A helical surface with hydrophobic side chains set among lysines and acidic residues poses a chemical problem: a binder has to cover the greasy parts without stranding charges away from water. The site here is such a surface, on the flagellar protein FliT from Psychrosphaera, and the binder is a nanobody.

The target sequence is: MATFLATIKSDFDTALKSKDVEQLESVLNRFDESCKTEIESEADILKKEVLIKQCITLHKQIEADLLKARHEIREQIHSAKTNGKKINKYLNV

The starting nanobody is: QVQLVETGGGLVQPGGSLRLSCTASGFTSSIKLVTWYRQAPGKQRELVAVIIIFINLKNYTDSVRGRFTISRDNTKNMVYLQMNSLKPEDTAVYYCNVYGNTSWGQGTQVTVSS

Predicted complex (target, then binder):
């Protein structure tokens, strides 16, 4: 797994465990932007394909973890500055 | 596994346009990456365009960049390939597929000829 993805996963797990919706929103934004930037900058077609697969795999994991936790963080989402906007996009709501 | 149906092919003159559609059963929530391929007679199937859905990132093979546009509608049931400024070398059967799917649709024939 690419180094930036390992950092994202760690930060996401930490934010989710603490139920910190502001931090979750920040990590999800950084994940999306980092995936785009890293994929676009990779010139080697084989490495790009591996990177795309790694990004999709982590995206699926994050969606599953958010779905499991959605009821536990519901109050924090409602009180968050962002109102859980990015989280809700991952939940397809 | 996902069942794929490609439509929108046809016969068109050079410089013309076509819009291909990709429809998939179960297309709504589990699909993260959609790719368009094409296969000309006697050639290997080649990648044409890809969309990574969660970041709306689009990429194209060099021979179609600037002429073709991959997109999806808001319902997530359909993915399109808009093909402009068509050339005879674009003549092929066009296929869509999704990441992890091993089944192929029948494809849709695109023929660019005078």

Every structure and effect described here comes from a computed prediction of the interface, and none from measurement. Residues are numbered sequentially along each chain, with no antibody scheme. Mutations are always in the binder, and each design is made from and compared with the parent sequence, the best so far.

What happens with F54L+L57Q in CDR2, where Phe54 rests on the target's Phe31, Cys35, Cys55 and His59, and Leu57 on its Lys36, Ile39 and Glu40? The pair is predicted to be strongly deleterious. No reliable pose emerges, and lost hydrophobic surface at either position could be responsible.

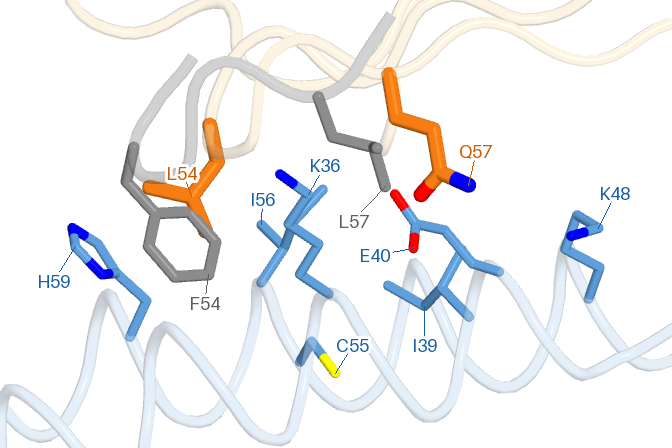
F54L+L57Q is shown with old side chains in gray, new ones in orange and target residues, including Ile39, Cys55 and His59, in blue. Here and below, any dashes link polar atoms that lie close in one sampled model; the text follows the consensus of the predictions, so the two can differ.

Does L57Y alone change matters, putting a ring where leucine meets the target's Lys36, Ile39 and Glu40? It is predicted to be neutral and is not kept. Tyr57 still touches the target's Ile39 and Glu40, but swaps Lys36 for a hydrogen bond to Lys48, apparently an even trade.

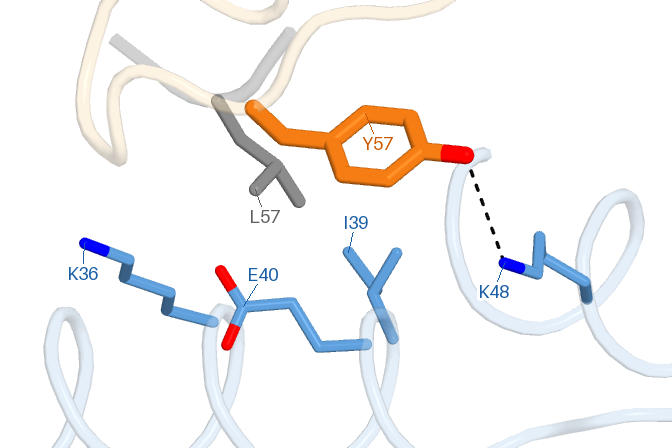
L57Y is shown beside target Lys36, Ile39, Glu40 and Lys48.

In CDR1, Lys32 lies against the target's Ile56, His59 and Lys60 and forms a salt bridge with its Glu63, while binder Leu33 touches the same Ile56. How does K32W+L33V fare? This design is predicted to bind worse. Without a dependable pose, contacts cannot say why.

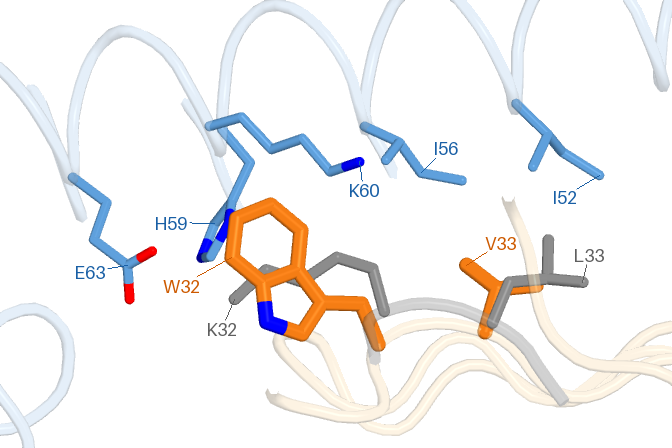
K32W+L33V is shown near target Ile56, His59, Lys60 and Glu63.

What about F54T+L57R, which replaces the ring against the target's Phe31 and Cys35 and the leucine beside its Ile39 and Glu40? The result is a large predicted loss, with no trustworthy placement of the binder. Arginine could in principle pair with Glu40, but both new side chains are probably poor covers for nonpolar surface.

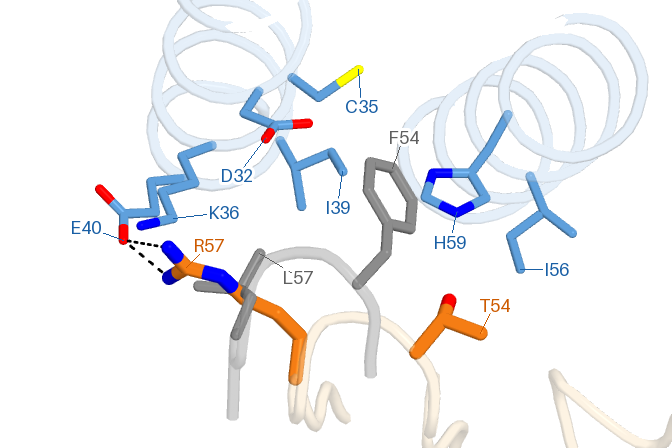
F54T+L57R is shown with target Cys35, Ile39, Glu40 and His59.

Tyr99 in CDR3 only grazes the target's Lys53, so what does removing its hydroxyl with Y99F do? The mutation is predicted to be neutral, and the parent sequence stays. Phe99 settles against the target's Lys53, Ile56 and Lys60, and binder Leu47 reaches target Glu49, while binder Phe54 leaves target Cys55. Added contact need not improve a design.

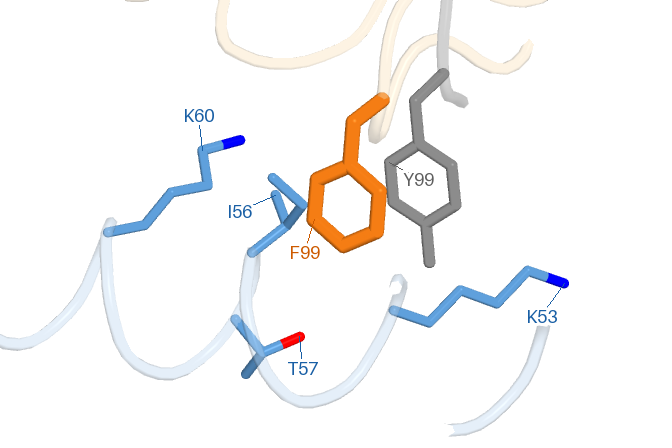
Y99F is shown beside target Lys53, Ile56, Thr57 and Lys60.

What follows from K32N, which shortens and neutralizes the lysine that spans the target's Ile56, His59 and Lys60 and pairs with its Glu63? It is predicted to be beneficial and enters the parent sequence. Asn32 stays on target Ile56 and hydrogen-bonds to His59. Binder Leu33 also gains target Ile52, and binder Ile52 gains target Ile39, though Phe54 loses target Cys55. A compact polar residue may let its neighbors sit closer, outweighing the salt bridge.

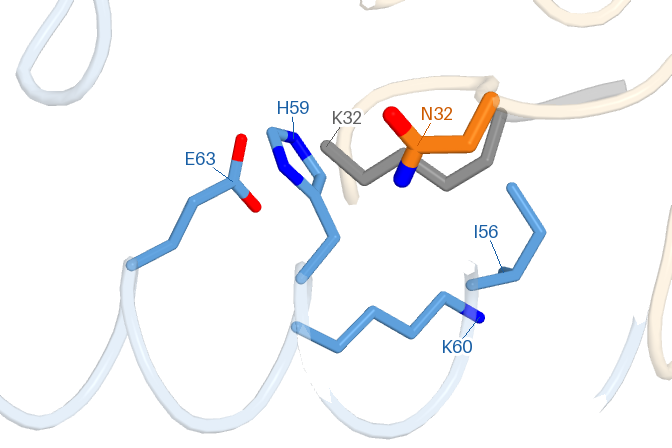
K32N is shown with target Ile56, His59, Lys60 and Glu63.

How do flexible methionines compare in N32M+L57M, replacing the asparagine bonded to target His59 and the leucine on target Lys36, Ile39 and Glu40? They are predicted to destabilize the complex. Met32 touches the target's Ile56 and His59 without the hydrogen bond, Met57 loses its Lys36, and binder Phe54 exchanges target Asp32 and Cys35 for Cys55. Any of these changes may contribute.

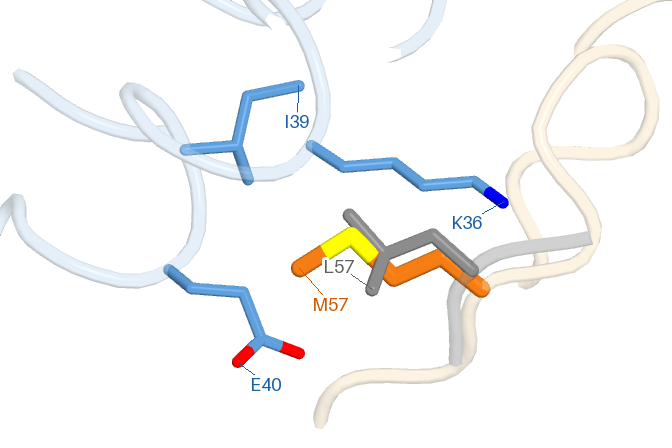
L57M is shown beside target Lys36, Ile39 and Glu40.

The binder's Ile52 sits against the target's Ile39 and Ile52. What does enlarging it with I52F bring? A large loss is predicted, and the binder finds no convincing pose. The likely reason is that this spot has too little room for a ring.

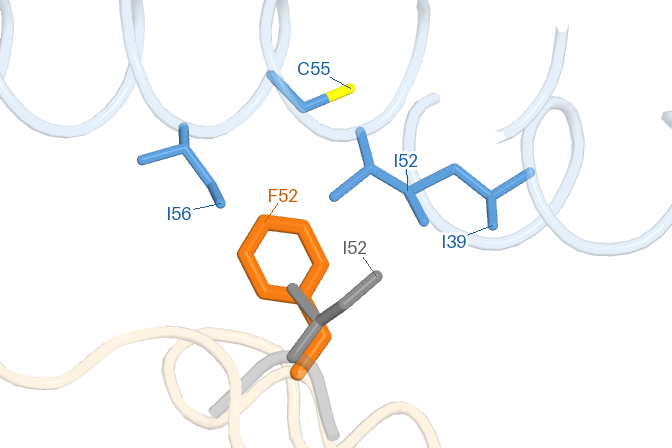
I52F is shown among target Ile39, Ile52, Cys55 and Ile56.

And if that isoleucine shrinks while the leucine on target Lys36, Ile39 and Glu40 grows, in I52V+L57Y? This design is predicted to bind better and becomes the parent sequence. Val52 keeps only target Ile52, while Tyr57 covers the target's Ile39, Glu40 and Ile52 and hydrogen-bonds to its Lys48. Since L57Y was neutral earlier, valine may make room for the ring, but I52V is untested alone and position 32 has changed in the meantime.

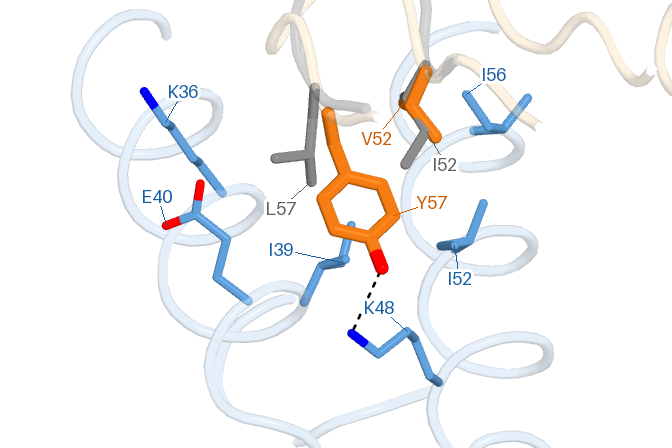
I52V+L57Y is shown with target Ile39, Glu40, Lys48 and Ile52.

Binder Tyr99 now leans on the target's Lys53 and Ile56. What is the effect of Y99P? It is predicted to be deleterious. Pro99 makes no lasting contact with the target, and its constrained backbone may also distort CDR3.

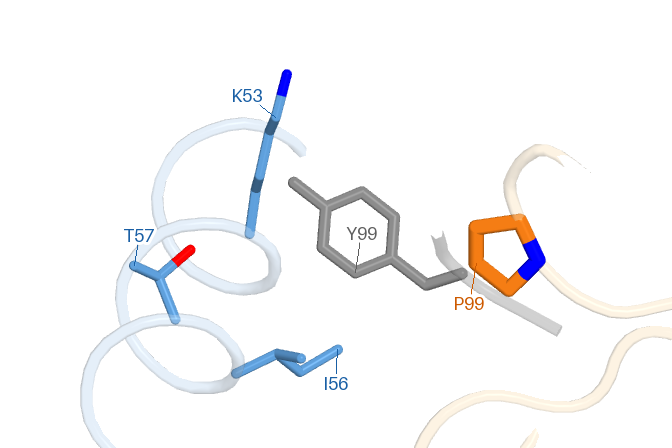
Y99P is shown near target Lys53, Ile56 and Thr57.

What if L33W+Y99Q turns that same tyrosine into glutamine and enlarges the leucine touching target Ile52 and Ile56? The pair is predicted to stabilize the complex, and both mutations are carried forward. Trp33 spreads over the target's Ile52, Lys53 and Ile56, Gln99 only brushes its Ile56 and Lys60, and binder Asn32 loses its bond to target His59. The broad indole plausibly takes over surface that the tyrosine covered, although neither mutation is isolated.

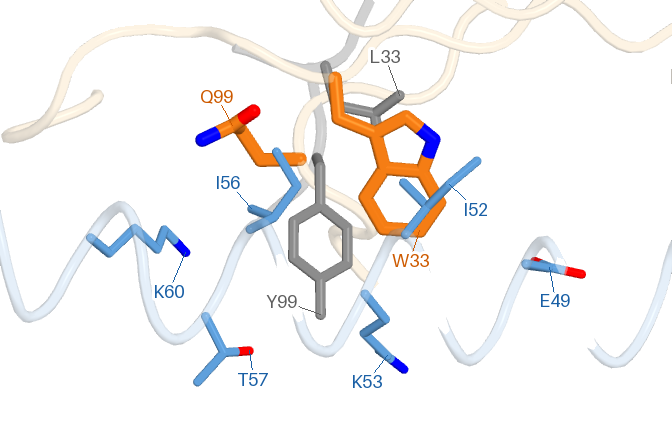
L33W+Y99Q is shown with target Ile52, Lys53, Ile56 and Lys60.

Binder Lys58 has no persistent target contact, and Gln99 only skims target Ile56 and Lys60. Does K58R+Q99W matter? It is predicted to bind far worse. Arg58 stays clear of the target, Trp99 lies on its Lys53 and Ile56, and binder Asn32 regains the bond to target His59. These contacts do not explain the loss.

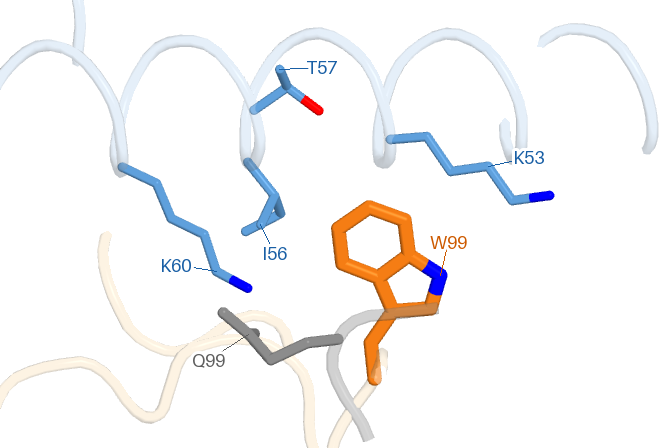
Q99W is shown beside target Lys53, Ile56, Thr57 and Lys60.

Binder Phe54 now contacts the target's Phe31, Asp32, Cys35, Ile56 and His59, while Tyr57 meets its Ile39 and Glu40 and bonds to its Lys48. What comes of F54L+Y57F? The predicted loss is large. In a shifted pose, Leu54 retains only target His59, Phe57 lacks the hydroxyl for the Lys48 bond, and binder Ile55 leaves target Asp32 and Lys36. Ring shape at 54, the hydrogen bond at 57, or both seem to matter beyond simple hydrophobicity.

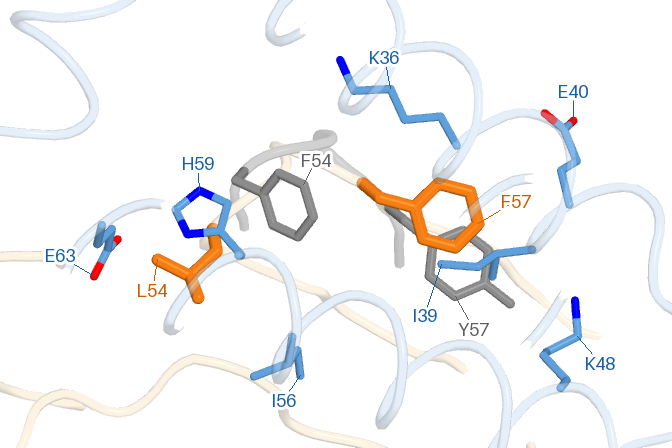
F54L+Y57F is shown with target Lys36, Ile39, Glu40, Lys48 and His59.

How does N32G+Y57H turn out, removing a side chain in light contact with target Ile56, His59 and Glu63 and changing the ring bonded to target Lys48? It is predicted to be strongly deleterious, leaving the pose uncertain. Histidine may fall short of tyrosine's reach, and glycine may loosen CDR1.

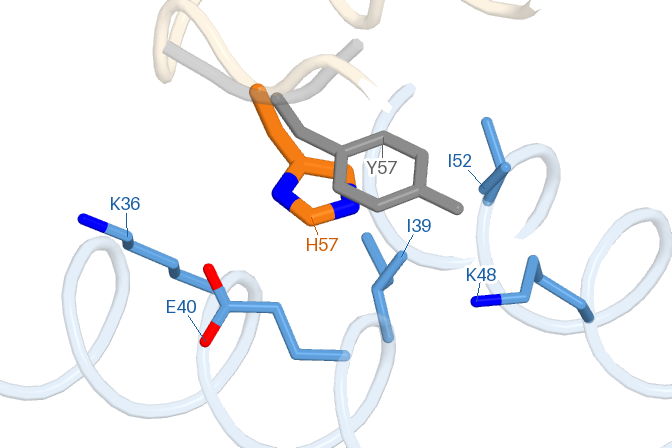
Y57H is shown near target Ile39, Glu40, Lys48 and Ile52.

What happens when N32Y+W33L puts a ring at lightly engaged position 32 and removes the one over target Ile52, Lys53 and Ile56? The design is predicted to bind much worse. Tyr32 contacts the target's Ile56, His59 and Lys60 and hydrogen-bonds to its Glu63, but Leu33 holds only Ile56. The new contacts may fail to replace the indole's coverage, or the tyrosine may itself be a burden.

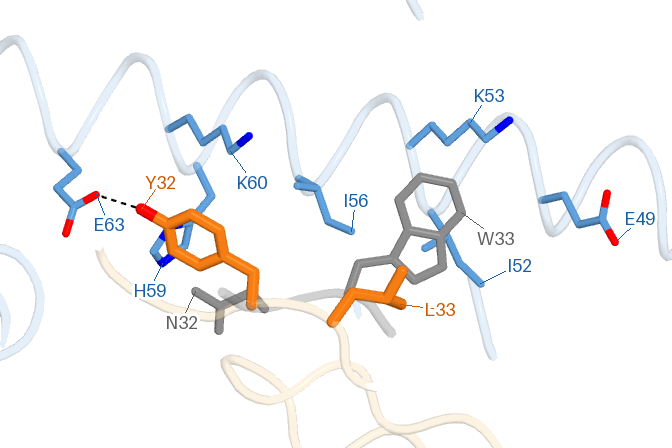
N32Y+W33L is shown with target Ile52, Lys53, Ile56, His59 and Glu63.

Where does F54G+Q99S lead, removing the ring between target Phe31, Cys35 and His59 and shortening the glutamine near target Ile56 and Lys60? It is predicted to destabilize the complex greatly, and no pose is reliable. An empty space where the ring sat is the likelier cause, though the mutations are not separated.

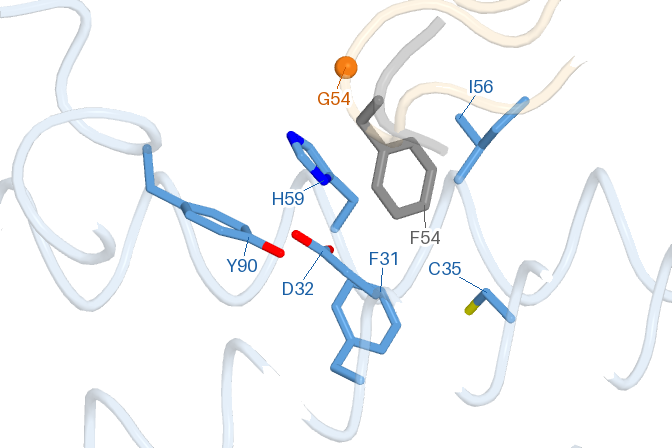
F54G is shown among target Phe31, Asp32, Cys35, Ile56 and His59.

Binder Ile55 lies along the target's Asp32, Cys35 and Lys36, with a backbone hydrogen bond to Lys36. What does F54R+I55L do, changing both it and the neighboring ring? A large predicted loss follows. The binder moves: Arg54 bonds to target His59 and forms a salt bridge with Glu63, while Leu55 lands on target Cys55, Ile56 and His59. The hydrogen bonds from binder Ser30 to target Glu63 and from binder Tyr57 to target Lys48 disappear, suggesting that the new charge pair comes at the expense of the wider fit.

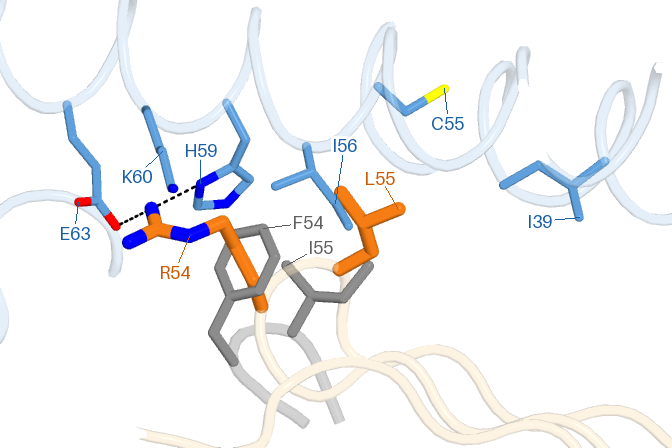
F54R+I55L is shown near target Cys55, Ile56, His59 and Glu63, with the old binder laid onto the new pose.

What of S30W+N32Y, which replaces the serine bonded to target Glu63 and the asparagine brushing target Ile56, His59 and Glu63? The pair is predicted to be highly deleterious. With no credible pose, crowding in CDR1 and loss of the serine's bond are only possible explanations.

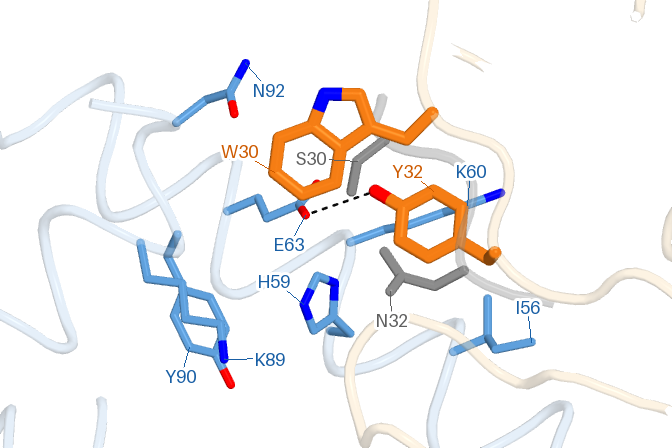
S30W+N32Y is shown with target His59, Glu63, Tyr90 and Asn92.

How does N32R+I55T fare, adding charge at that same asparagine and a hydroxyl where isoleucine meets target Asp32, Cys35 and Lys36? It is predicted to bind far worse, again without a settled pose. Threonine offers less nonpolar surface, and arginine may share the apparent drawback of the original lysine.

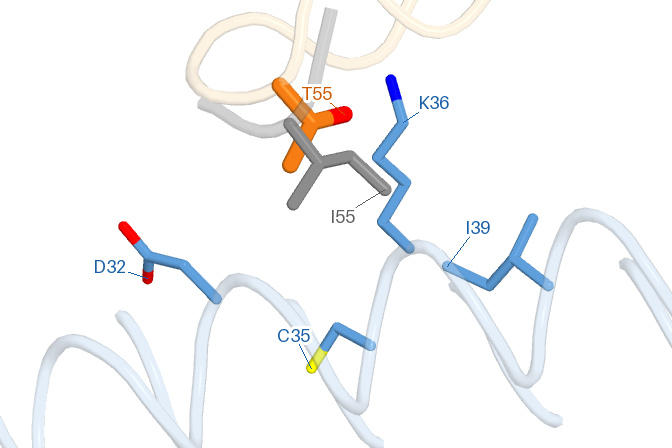
I55T is shown beside target Asp32, Cys35, Lys36 and Ile39, with the variant laid onto the earlier design's pose.

The best design overall carries K32N+L33W+I52V+L57Y+Y99Q. It has a confidently modelled interface and is predicted to bind far better than the starting nanobody.

Its sequence is: QVQLVETGGGLVQPGGSLRLSCTASGFTSSINWVTWYRQAPGKQRELVAVIVIFINYKNYTDSVRGRFTISRDNTKNMVYLQMNSLKPEDTAVYYCNVQGNTSWGQGTQVTVSS

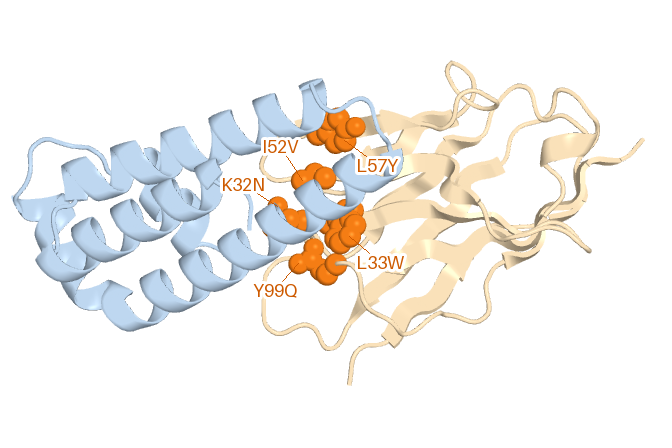
The final complex is shown with the target in pale blue, the binder in pale orange and side chains that differ from the start as orange spheres.

The predictions favor a binder whose CDR2 covers the target's nonpolar surface with well-fitted shapes. That means phenylalanine at 54 against target Phe31, Cys35, Ile56 and His59, and isoleucine at 55 along target Asp32, Cys35 and Lys36. It also means a small aliphatic residue at 52 together with tyrosine at 57, which covers target Ile39 and bonds to Lys48. In CDR1, they favor tryptophan at 33 across target Ile52, Lys53 and Ile56, accompanied by glutamine at 99 in CDR3, and compact polar residues at 30 and 32 near target His59 and Glu63.

They disfavor phenylalanine at 52 and proline at 99. Designs that replace Phe54 or Ile55, or introduce a long or bulky side chain at 32, also all show predicted losses, although each carries a second mutation. On this target, preserving the modelled fit of the hydrophobic side chains appears to count for more than adding a salt bridge.